The target is a type II toxin-antitoxin system PemK/MazF family toxin from Candidatus Desantisbacteria.

Target sequence: MQYMITFRQGEVIFVPFPFSDQTTAKQRPAVIVSSNEYNSSRADVIIAAITSVVRVIWIGDYRLRDWKEAGLVKPSVAKATLATIDKDMIKRKLGILTQTDLDGLSKSLIKVIEFKRV

Starting binder sequence: QEEAAFELTEEQFENILIQLFPDGDEDGDGVSLDDILESLKELYSKSDYRRLKKLFTRVFAQFPKDKEGRIGSSQYPEIRAKLSEEFAEMRRRQ

Predicted complex (target, then binder):
Amino acid sequence: MQYMITFRQGEVIFVPFPFSDQTTAKQRPAVIVSSNEYNSSRADVIIAAITSVVRVIWIGDYRLRDWKEAGLVKPSVAKATLATIDKDMIKRKLGILTQTDLDGLSKSLIKVIEFKRV
Amino acid sequence: QEEAAFELTEEQFENILIQLFPDGDEDGDGVSLDDILESLKELYSKSDYRRLKKLFTRVFAQFPKDKEGRIGSSQYPEIRAKLSEEFAEMRRRQ
Repeated sequence: MQYMITFRQGEVIFVPFPFSDQTTAKQRPAVIVSSNEYNSSRADVIIAAITSVVRVIWIGDYRLRDWKEAGLVKPSVAKATLATIDKDMIKRKLGILTQTDLDGLSKSLIKVIEFKRV
Repeated sequence: QEEAAFELTEEQFENILIQLFPDGDEDGDGVSLDDILESLKELYSKSDYRRLKKLFTRVFAQFPKDKEGRIGSSQYPEIRAKLSEEFAEMRRRQ
């Protein structure tokens, strides 16, 4: 079973991730943010983009503390740039976020997508 | 004291290589040895860095470079393959 990949929340993956109308997508790091219940029951996962640029921080950006432990090669930011992708698009698992960074990312994304009752 | 084996597996090294030399980067400026060594210096212990520096320096010397010392993205698959092969040989000697 050399290419069976289970997909869990917080896993850092390498995917072709088109940020524009380009026909060729650069492979980039991303983190699975969908829950394990979602991931186990569907053909897709929901991911957040990861970039290596840290000059500008926008609302919903989370600077990874433990990027080295997560398998990344540069200081990195997880962004509120979300996508739903087919599991077949995932080319490689790079690592997994530490609990500290998963918690931090959760708090950051809540600021962007939290719904409030009226 | 005795030189320890690399903590990196071949798979982990390949994960690093695809991030340093990514597919689909045709619009990029390319990558220099100095850029790579700066990243490796942050990632690894001094002992591992020293060995990896020798490996990357030797392999980079085999590839054409522009005026700024960068290899272009068209070379990325080949340099990844060469680095992966030489890393695997380095590990087997341990």

All structures and binding outcomes here are computed predictions, with no experimental measurement behind them.

The first candidate carries L43V, in the binder's second helix, and is computed to be strongly unfavorable. Leu43 rests against the target's Trp67 and Val73, and with valine in its place the binder can no longer be positioned reliably. Valine is also hydrophobic, but it is shorter and branches closer to the backbone, so it probably fits this patch less well. The starting design remains the best design so far.

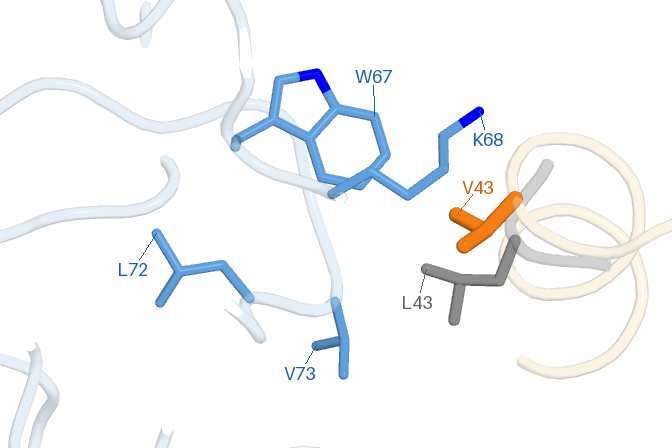
L43V, overlaid on the earlier design's pose near target Trp67, Lys68, Leu72 and Val73, with the old side chain gray, the new one orange and the target's residues blue. In every panel, a dashed line is a polar contact in that particular model; the description keeps to bonds found in a majority of the models.

G28D, in a binder loop, is expected to reduce affinity. Gly28 makes no lasting contact with the target, yet the aspartate version has no dependable binding pose. The contacts do not explain this, though glycine can adopt backbone angles that are difficult for other residues, and the loop may need that freedom. Gly28 stays.

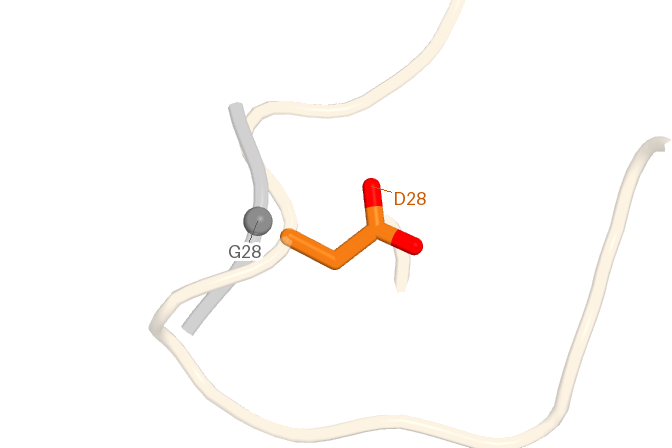
G28D, overlaid on the earlier design's pose, with no target residue close enough to be drawn.

With I16A, in the first helix, affinity is expected to be greatly enhanced. Ile16 lies against the target's Val73, which alanine only grazes, and elsewhere the binder's Glu42 gains a contact with target Pro75. One plausible inference is that isoleucine crowds Val73, and that removing its bulk lets the two helices settle better onto the target. This candidate becomes the best design so far, and Ala16 is carried forward.

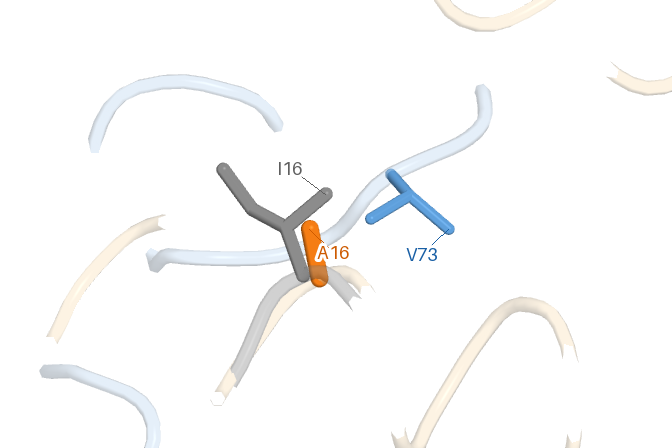
I16A beside target Val73.

A5P leaves predicted affinity essentially unchanged. The position lies in a loop near the binder's N-terminus, where neither alanine nor proline has a steady contact with the target. Proline restricts the backbone, but that seems to matter little here. The edit is not kept.

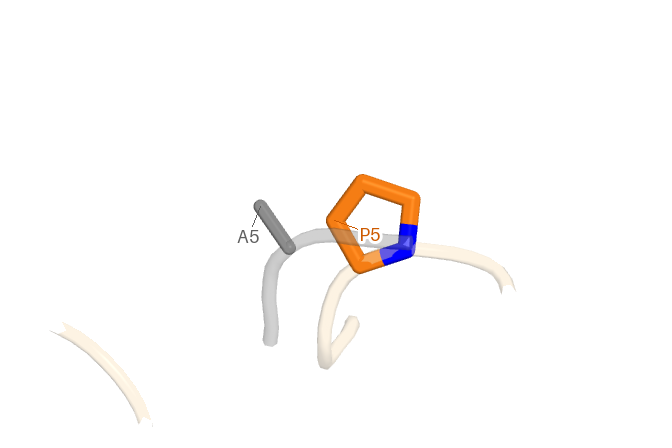
A5P, with no target residue near enough to show.

The next candidate, Q19F in the first helix, is computed to be highly unfavorable. Gln19 fits against the target's Phe14, Val73 and Leu94 while hydrogen bonding to the backbone of Gly71 and Val73. With phenylalanine, no trustworthy pose emerges. Those hydrophobic neighbors might seem to invite an aromatic ring, but the ring cannot replace the amide's hydrogen bonds and may be too wide for the space. Gln19 is retained.

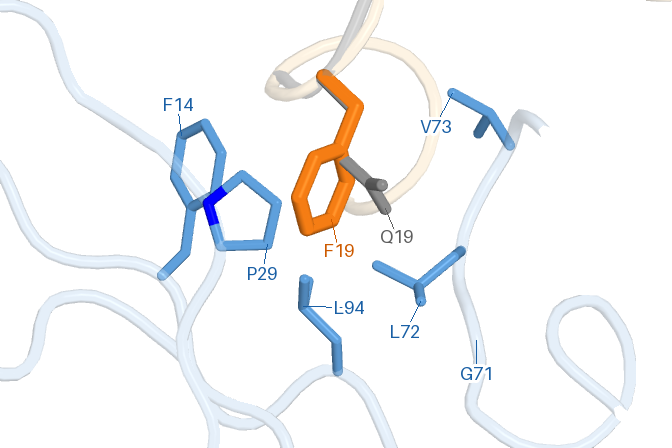
Q19F, overlaid on the earlier design's pose among target Phe14, Pro29, Gly71, Leu72, Val73 and Leu94.

A large reduction in affinity is expected from N15F, one helical turn earlier. The binder's Asn15 hydrogen bonds to target Arg92 and sits against both that residue and Leu94. The phenylalanine version cannot be placed with any certainty. It gives up the polar group that engages the arginine and adds considerable bulk, and either change could be responsible. The edit is dropped.

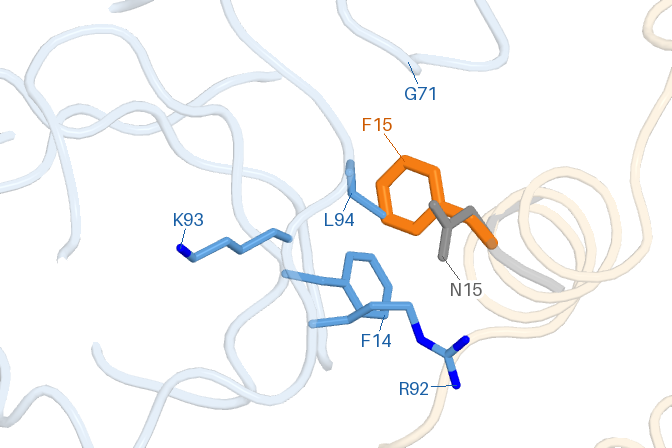
N15F, overlaid on the earlier design's pose near target Phe14, Gly71, Arg92, Lys93 and Leu94.

N15M is also computed to be strongly unfavorable. The hydrogen bond to target Arg92 and the packing against Arg92 and Leu94 again give way to an uncertain pose. Methionine is slimmer and more flexible than phenylalanine, so the rigid ring is unlikely to be the whole problem. Together, the two candidates suggest that this position needs a compact side chain able to hydrogen bond, and Asn15 stays.

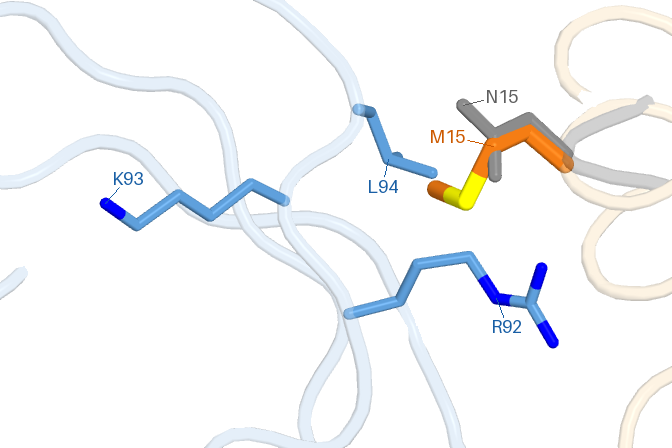
N15M, overlaid on the earlier design's pose beside target Arg92, Lys93 and Leu94.

For E14V, in the first helix, the computed effect is neutral. Glu14 only brushes the target's Arg92, and valine does the same. A glutamate near an arginine can look important, but this one forms no salt bridge in the model, which may be why its charge is dispensable. The best design so far is unchanged.

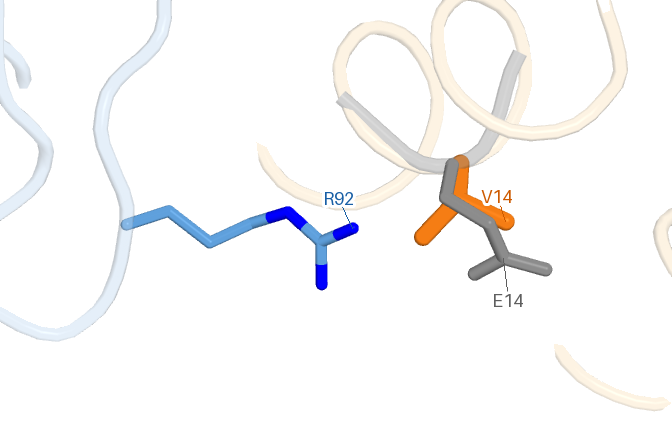
E14V near target Arg92.

S39I, in the second helix, is expected to enhance affinity. Ser39 makes only glancing contact with the target's Val73, whereas isoleucine packs against it. The larger hydrophobic side chain probably covers more of the valine's nonpolar surface. Compare binder position 16, where removing an isoleucine next to the same valine is favorable: the direction from which bulk arrives appears to matter. The best design so far now carries both I16A and S39I.

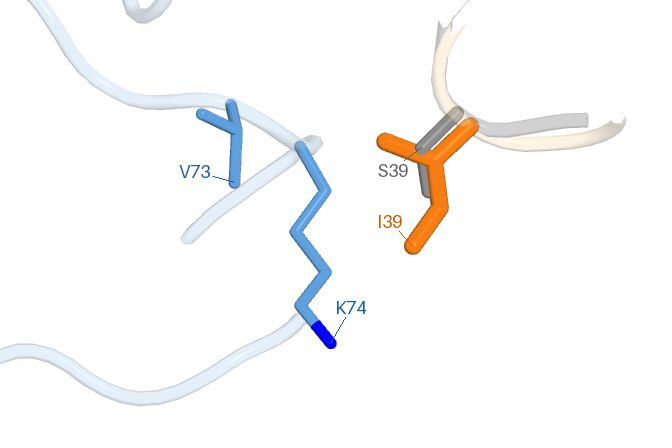
S39I beside target Val73 and Lys74.

The loop edit D25A is computed to make little difference. Asp25 lies against the target's Lys26 and forms a salt bridge with it, while alanine hardly reaches the lysine. In this candidate, however, the binder's Asp29 forms a salt bridge with Lys26 instead. The acidic loop seems able to supply a substitute partner, which would account for the neutral result. Asp25 remains in place.

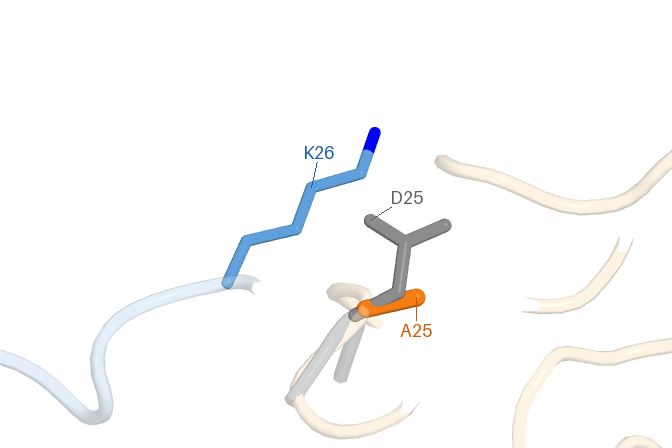
D25A next to target Lys26.

No appreciable change in affinity is expected from E11D, in the first helix. Glu11 has no persistent contact with the target, and the shorter aspartate forms a salt bridge with target Arg92. A new ion pair need not be a net gain, since its attraction may be offset by the cost of displacing water and fixing side chains in place. The edit is not carried forward.

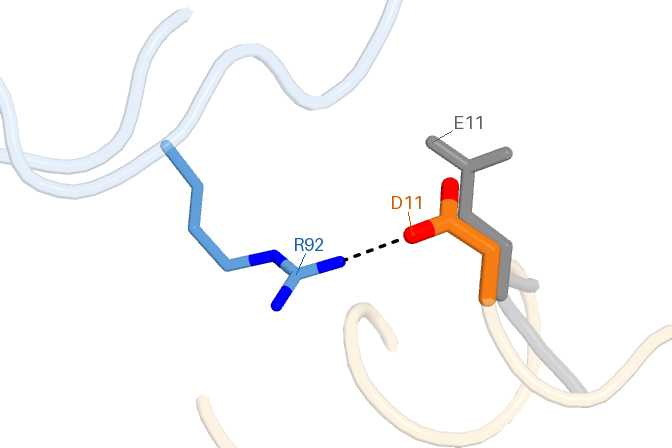
E11D near target Arg92.

E42G, in the second helix, is likewise computed to be neutral. In the best design so far, Glu42 leans on the target's Trp67 and hydrogen bonds through its own backbone to target Lys68. Glycine loses the tryptophan contact but keeps the hydrogen bond, which needs no side chain. This suggests that the glutamate's packing contributes little. Glu42 is kept.

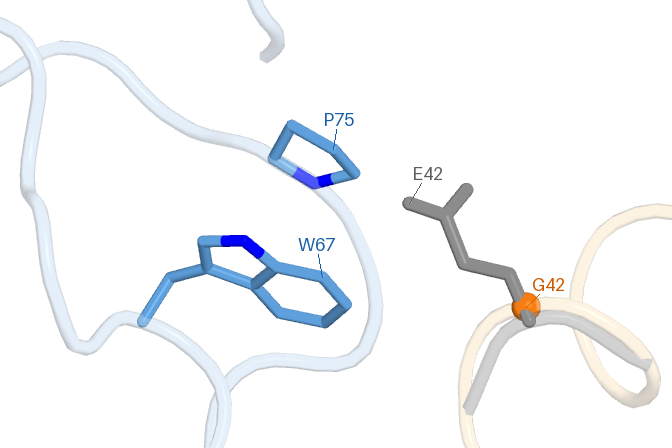
E42G near target Trp67 and Pro75.

G28D returns, now alongside Ala16 and Ile39, and is expected to reduce affinity sharply. Neither glycine nor aspartate holds a contact with the target at this position, but the binder's Asp23 loses its backbone-to-backbone hydrogen bond with target Gln27. The edit may reshape the loop, through backbone strain or repulsion among its many acidic residues, and so pull Asp23 out of line. That would also fit the earlier G28D result. The glycine stays.

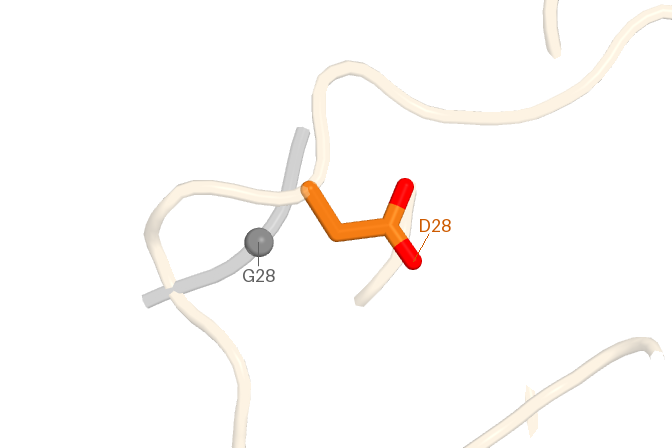
G28D, with no target residue within drawing distance.

Next door in the same loop, D27E leaves predicted affinity about where it is. Asp27 skims the target's Thr23 and Thr24, and glutamate makes no regular contact at all. The charge is preserved and the lost contacts are marginal, so little seems to be at stake. The edit is set aside.

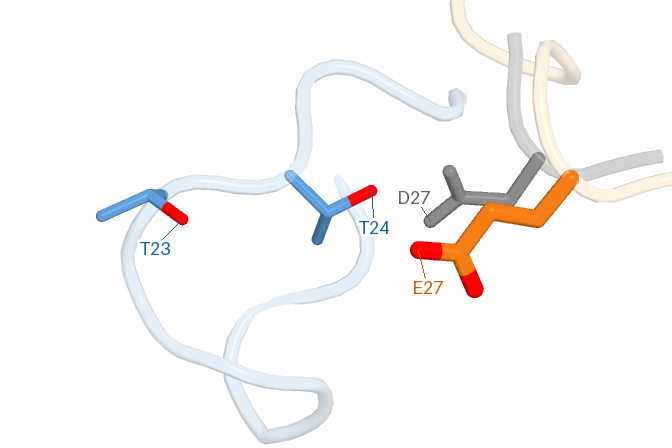
D27E near target Thr23 and Thr24.

The candidate with L43F, in the second helix, is computed to be very unfavorable. In the best design so far, Leu43 sits against the target's Val73. Phenylalanine instead contacts target Trp67, Lys74 and Pro75, and its backbone hydrogen bonds to Lys68. Meanwhile the binder's Ile39 comes away from Val73, and its Glu42 loses both the Trp67 contact and the hydrogen bond to Lys68. The ring appears to shift the helix, gaining contacts at its neighbors' expense. With smaller valine also unfavorable, leucine looks like the best fit of those tried, and it stays.

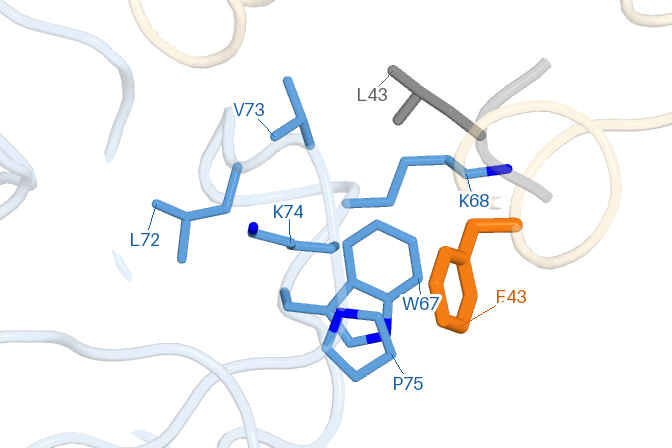
L43F among target Trp67, Lys68, Leu72, Val73, Lys74 and Pro75.

E42L is expected to reduce affinity. Leucine rests on the target's Pro75, and both the packing on target Trp67 and the backbone hydrogen bond to Lys68 disappear. Glycine at this position also gives up Trp67, but keeps the hydrogen bond and is neutral. The likelier cause is therefore the lost bond, perhaps because leucine draws this part of the helix toward the proline. The edit is not adopted.

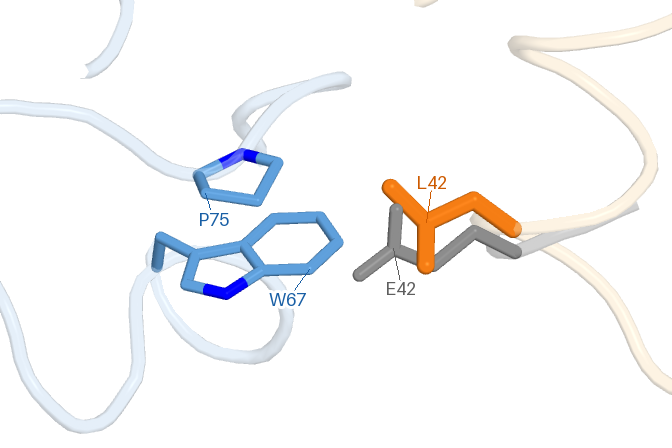
E42L beside target Trp67 and Pro75.

I18K, in the first helix, is computed to be severely unfavorable. Ile18 nestles against the target's Phe14 and Arg92, and with lysine the binder's placement becomes unreliable. The edit replaces a branched hydrophobic group and puts a positive charge near the arginine, so poorer packing and repulsion may both contribute. Ile18 is retained.

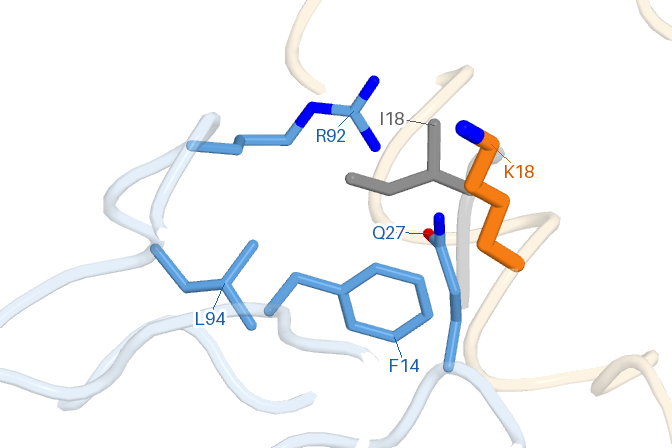
I18K, overlaid on the earlier design's pose near target Phe14, Gln27, Arg92 and Leu94.

The best design overall carries I16A and S39I. It is expected to have much higher affinity than the starting design, and its interface is modelled with confidence.

Final binder sequence: QEEAAFELTEEQFENALIQLFPDGDEDGDGVSLDDILEILKELYSKSDYRRLKKLFTRVFAQFPKDKEGRIGSSQYPEIRAKLSEEFAEMRRRQ

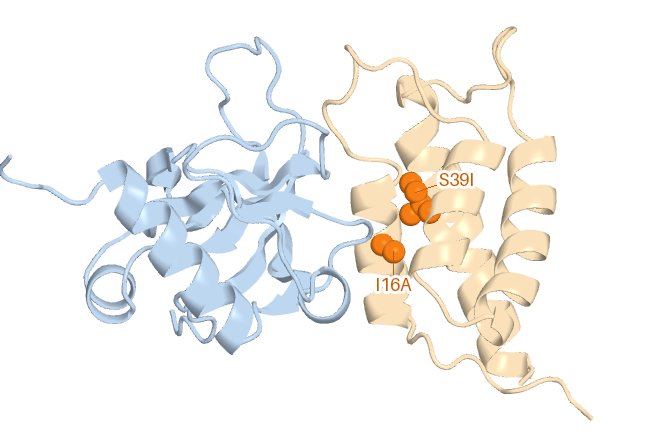
The whole final complex, with the target pale blue, the binder pale orange and the side chains that differ from the start as orange spheres.

Against this target, the predictions favor a close fit around Val73 and the neighboring surface of Phe14, Arg92 and Leu94. On the binder's first helix, they favor a compact polar asparagine at 15 to hydrogen bond with target Arg92, a hydrophobic isoleucine at 18 against Phe14, and a glutamine at 19 to reach the backbone of Gly71 and Val73. Position 16 does better with a small side chain. On the second helix, they favor isoleucine at 39 and leucine at 43, both against target Val73, and a residue at 42 that preserves the backbone hydrogen bond to Lys68. In the binder's loop, they favor glycine at 28, which appears to support the backbone pairing of Asp23 with target Gln27.

The edits tried at binder positions 5, 11, 14, 25 and 27 are computed to matter little, even when a salt bridge is gained or changes hands. The predictions argue against large hydrophobic replacements for the amides at 15 and 19, a positive charge at 18, aspartate at 28, leucine at 42, and either valine or phenylalanine at 43.